# Tuning a nanobody against a DUF3189 protein

The target is a DUF3189 family protein from Alkaliphilus, or possibly one domain of it. The site is a largely hydrophobic surface where strands meet a helix and neighboring loops.

Target sequence: MKYIYVFKKNDYAALLAAYIHLKMDYKHIKTKAIEPMKLFFMGIDHKLNEVYIIKSSCKIKILINILNGLATIFNHSIIIINLSKYDSFFYRINKKELNRSINKRMLEWRL

Starting nanobody: DVQLVESGGGLVQPGGSLRLSCAASESTLGGYMFAWYRQGPGEQRELVAVIFTDGSTRYADSVKGRFTISRDNAKNMVYLLMSNLRPEDTAVYYCNRNGFTPWGQGTQVTVSS

Numbering runs sequentially along each chain, without an antibody scheme. All structures and binding outcomes here are calculated, and none comes from an experiment.

At the outset, the binder's CDR3 lies against target residues including M24, F40 and M42, its CDR2 reaches H46 and L48, and its framework covers F41 and I44. Each design makes one change to the incumbent, the best binder so far.

## V50K

Binder V50, in CDR2, only grazes target L48. With lysine there, predicted affinity is much lower, and no reliable pose emerges. A long, charged side chain probably fits poorly beside this hydrophobic surface.

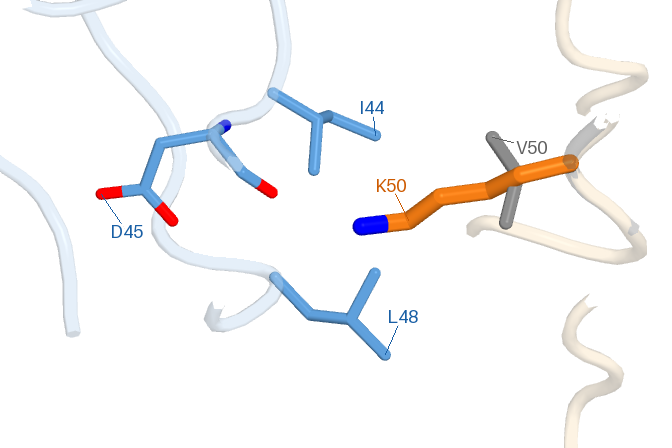
V50K overlaid on the earlier pose near target I44, D45 and L48, with the old side chain gray, the new one orange and target residues blue. Here and below, any dashes link polar atoms that lie close in one sampled model; the text goes by what most predictions agree on, which may be fewer bonds.

## N98W

In CDR3, N98 rests against target L22, M24 and G43 and hydrogen-bonds to the I44 backbone. Tryptophan is strongly disfavored by the calculation. The binding mode becomes uncertain, plausibly because the indole needs more room than exists here.

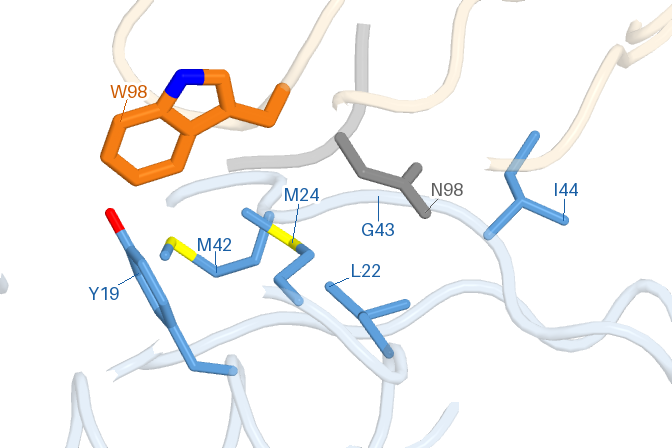
N98W with target L22, M24, G43 and I44.

## N98D

Aspartate keeps the shape of N98, which touches target L22, M24, G43 and I44. The predicted effect is negative, with no dependable pose. Size cannot easily explain this; more likely, a charge is costly in this nonpolar setting, and the amide's hydrogen-bond donor is missed.

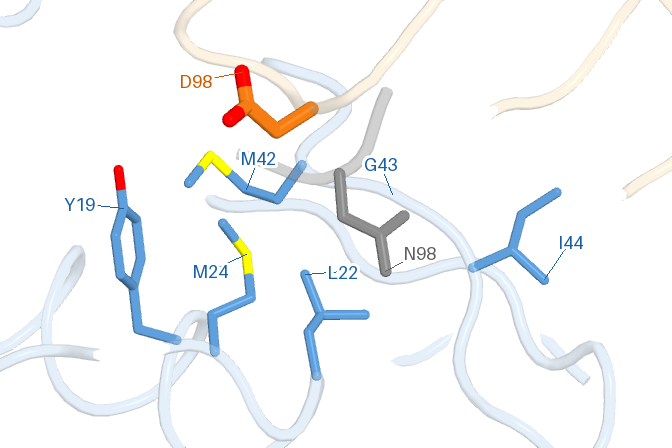
N98D overlaid on the earlier pose beside target L22, M24 and I44.

## N98M

Methionine puts a flexible, nonpolar chain where N98 meets target L22 and M24. This design is expected to be a weaker binder, and its placement is unresolved. Hydrophobic neighbors apparently do not guarantee space for a longer side chain.

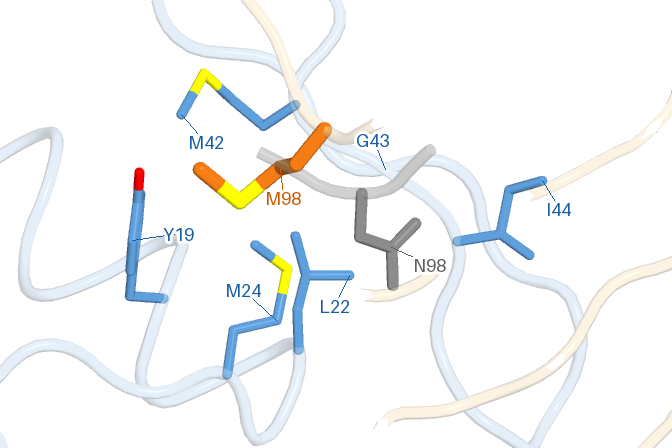
N98M among target L22, M24, M42 and I44.

## N98V

Valine is a compact replacement for N98 and its contacts around target G43 and I44. Predicted affinity is lower, again without a trustworthy pose. Branching close to the backbone may crowd this spot, and valine offers no polar group in return.

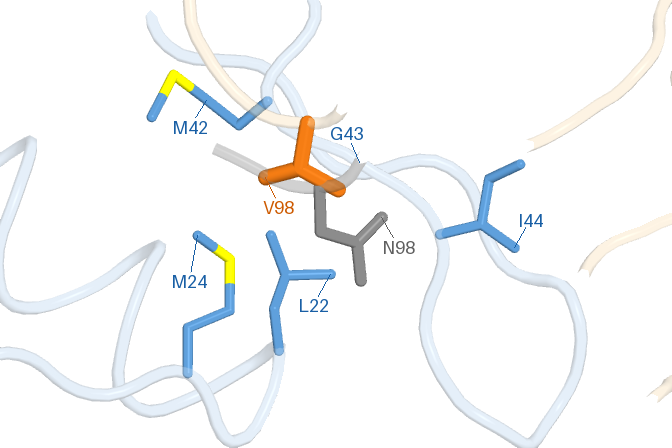
N98V next to target M42, G43 and I44.

## F100E

The ring of CDR3 residue F100 sits against target K32, F40 and M42. With glutamate, the predicted effect is strongly negative, and the model cannot settle on a complex. Any attraction to K32 seems a poor substitute for aromatic packing.

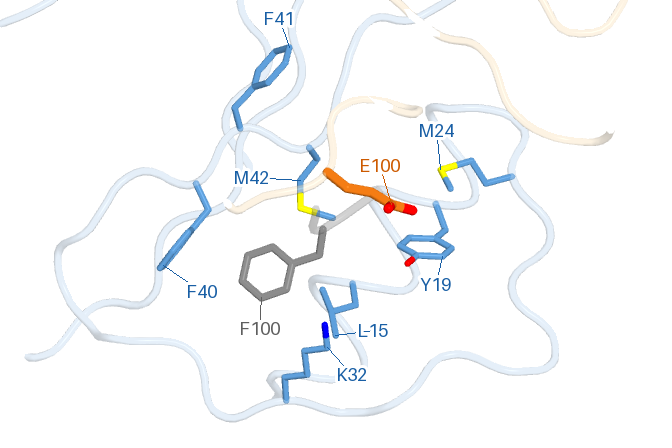
F100E overlaid on the earlier pose near target K32, F40 and M42.

## M33N

M33, in CDR1, leans on target I44. The asparagine design is expected to be a stronger binder and becomes the incumbent.

The pose shifts, and N33 hydrogen-bonds to the target's L22 backbone while touching M24. Binder G31 gains a backbone-to-backbone bond with target D25, binder T53 bonds to the K23 backbone, and binder F52 meets D45. Binder Y32, Y37 and N98 lose their packing against M24, I44 and L22, respectively. The new hydrogen bonds along the target's backbone probably outweigh those losses.

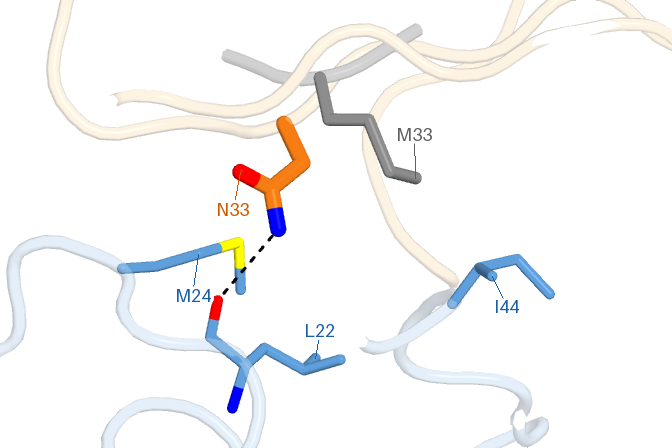
M33N with target L22, M24 and I44.

## G31D

G31 of CDR1 now pairs its backbone with that of target D25. The calculation disfavors aspartate here. D31 makes no lasting contact, and binder T53 loses its bond to K23, although binder Y32 and N98 pick up some packing. Repulsion from D25 or the loss of glycine's flexibility could be responsible.

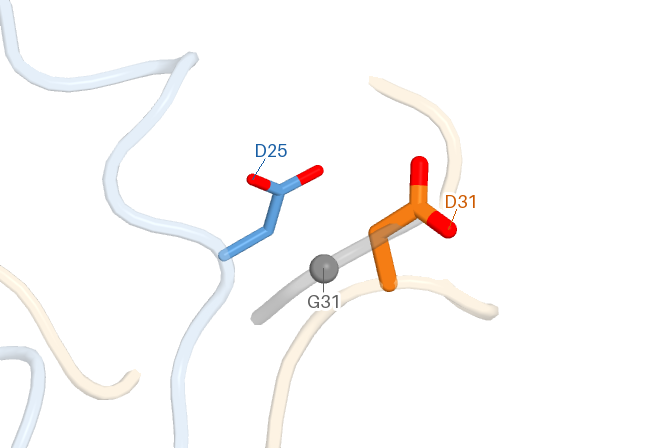
G31D beside target D25.

## F52A

F52, in CDR2, lies against target D45 and H46. Trimming it to alanine lowers predicted affinity. A52 has no persistent partner and the pose moves. Binder L47 and V50 find new contacts, but the hydrogen bonds from G31, N33 and T53 all disappear, suggesting that the ring helps position the binder for them.

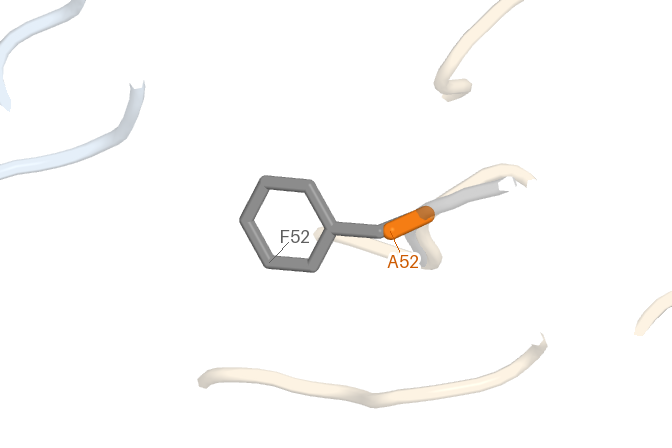
F52A, with the old binder overlaid on the new pose and no target residue near enough to draw.

## R58N

CDR2's R58 hydrogen-bonds to the target's H46 backbone and touches L48. Asparagine leaves predicted affinity essentially unchanged, so the incumbent stays. N58 makes both contacts, which implies that neither requires arginine's length or charge.

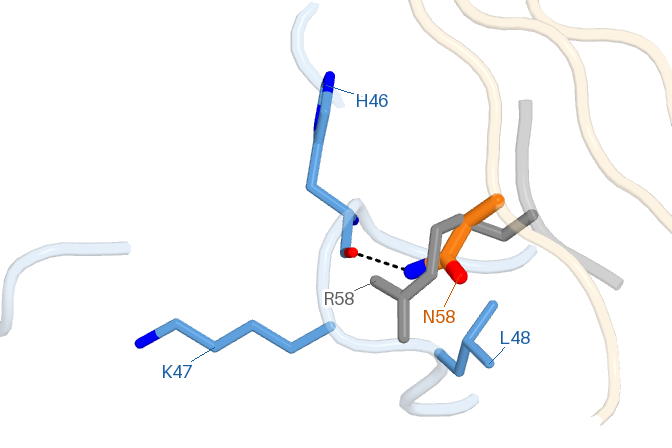
R58N near target H46, K47 and L48.

## R97Y

R97, in CDR3, only brushes target M42. The predicted effect of tyrosine is neutral, and it is not carried forward. Y97 stays just as peripheral, while new packing of binder Y32 on M24 and V50 on I44 brings no evident benefit.

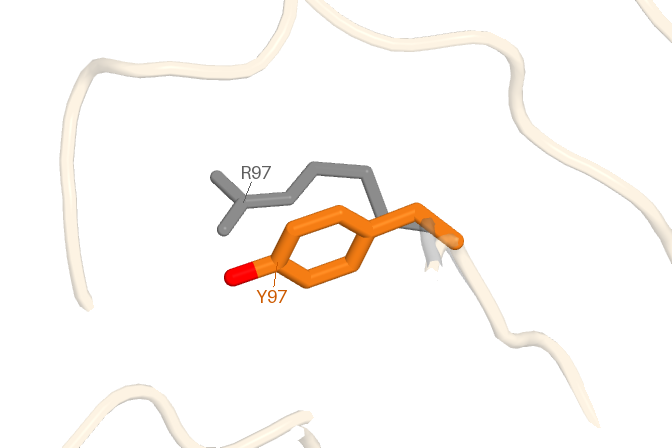
R97Y, with no target residue near enough to draw.

## N33Y

Tyrosine replaces N33, which bonds to the target's L22 backbone and touches M24. This design is expected to bind more weakly. Y33 lies against target G43 and I44 and bonds to the I44 backbone. Binder L47, V50 and W103 add packing, but G31 and T53 lose their hydrogen bonds. Like methionine, this larger residue seems to favor I44 at the expense of the L22–D25 stretch.

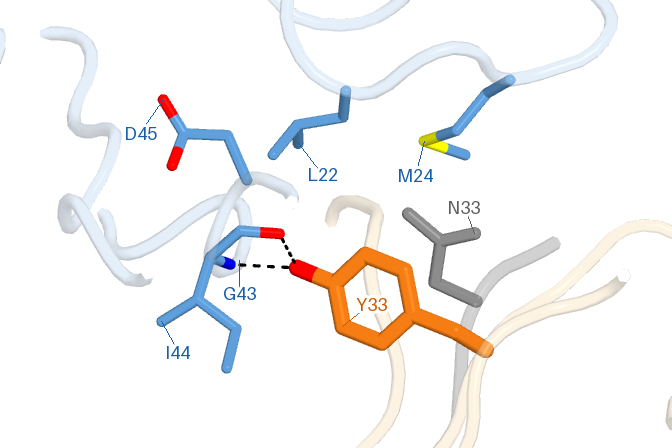
N33Y with target L22, M24, G43 and I44.

## F52Q

Glutamine takes the place of the F52 ring against target D45 and H46. Predicted affinity falls sharply, and no convincing pose remains. As with alanine, losing the flat aromatic surface is a likely cause, though the contacts do not explain why glutamine fares worse.

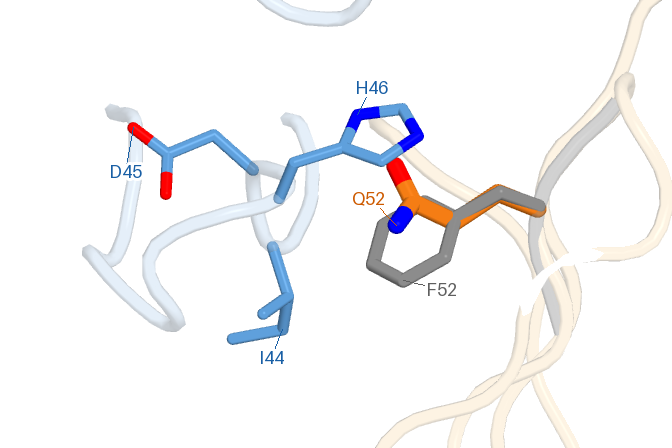
F52Q overlaid on the earlier pose by target I44, D45 and H46.

## S56P

S56, in CDR2, makes only glancing contact with target H46. Proline is disfavored by the calculation. P56 has no stable contact, though binder D54 now hydrogen-bonds to H46 and N98 gains packing on L22 and G43. The contacts leave the loss unexplained; proline may constrain the loop awkwardly.

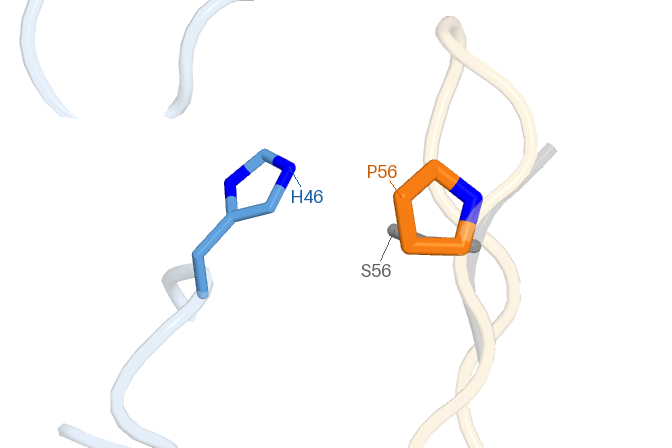
S56P beside target H46.

## G99V

G99 of CDR3, which initially paired with the target's M42 backbone, bonds to the F41 backbone in the incumbent. With valine, the design is expected to be a much stronger binder, and it takes over as incumbent.

V99 nestles against target Y19, M24 and M42, and binder N98 gains packing on F41 and G43. The backbone bond is no longer seen. Valine probably fills a hydrophobic hollow that glycine leaves empty, and may also stiffen the loop.

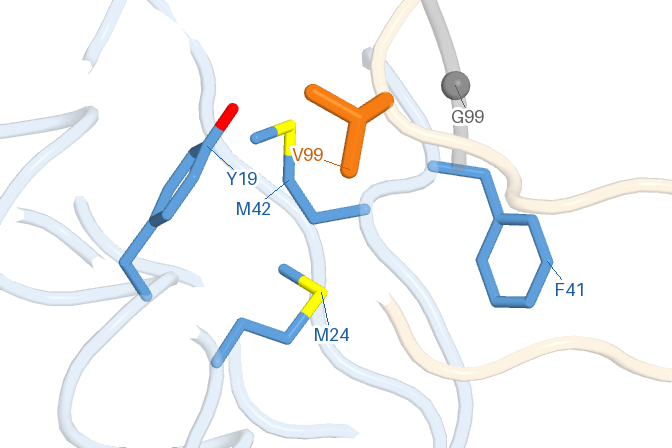
G99V among target Y19, M24, F41 and M42.

## N98G

Next to V99, N98 now rests on target F41 and G43. Removing its side chain makes little difference to predicted affinity, and the incumbent is retained. G98 just skims F41, M42 and G43. Binder V99 regains the F41 backbone bond but loses M24, and binder L47 meets target L48.

The asparagine side chain thus looks dispensable here. The earlier substitutions may have suffered from added bulk, branching or charge, although they were made before M33N and G99V.

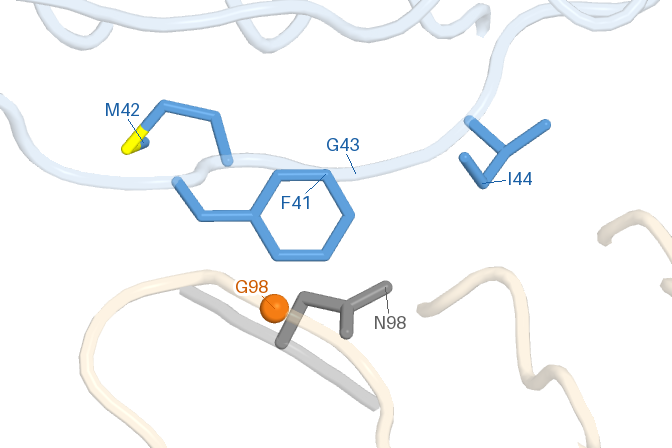
N98G with target F41, M42, G43 and I44.

## R58N with V99 present

R58 still bonds to the target's H46 backbone and touches L48. Changing it to asparagine in this background again leaves predicted affinity about level, so arginine stays. N58 preserves both contacts, supporting the view that charge matters little here.

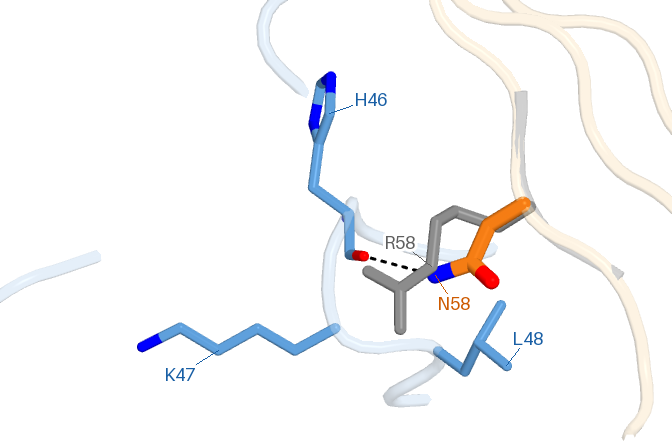
R58N alongside target H46, K47 and L48.

## The design with M33N and G99V

The best design carries these two changes. Its predicted affinity is much higher than that of the starting nanobody, and its interface is modelled with confidence.

Final sequence: DVQLVESGGGLVQPGGSLRLSCAASESTLGGYNFAWYRQGPGEQRELVAVIFTDGSTRYADSVKGRFTISRDNAKNMVYLLMSNLRPEDTAVYYCNRNVFTPWGQGTQVTVSS

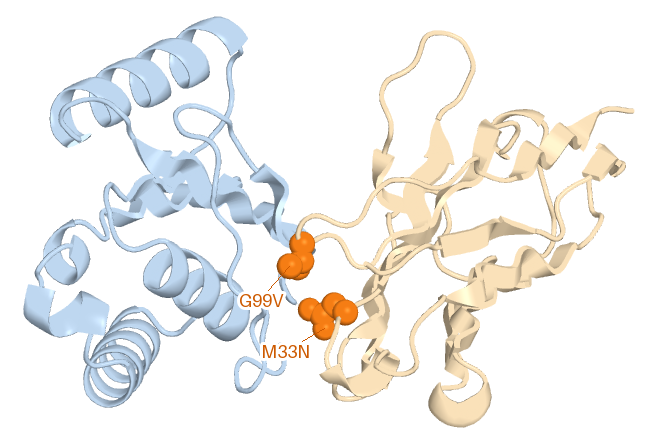
The whole final complex, with the target pale blue, the binder pale orange and the changed side chains as orange spheres.

## What this target wants

The predictions favor hydrophobic side chains in CDR3: a compact valine at binder position 99 against target Y19, M24 and M42, and a phenylalanine at 100 against L15, K32, F40 and M42. In the framework, binder L47 covers target I44.

Along the target's L22–D25 backbone, they favor hydrogen bonds, supplied by glycine at 31, a small polar asparagine at 33 and threonine at 53. An aromatic ring at binder position 52, against target D45 and H46, appears to hold that arrangement, while binder S56 and R58 also bond to H46.

Position 58 accepts arginine or asparagine, and 97 arginine or tyrosine. Position 98 is best kept small, neutral and unbranched. The calculations argue against lysine at 50, acidic residues at 31, 98 or 100, bulk at 33 or 98, proline at 56, and removing the ring at 52.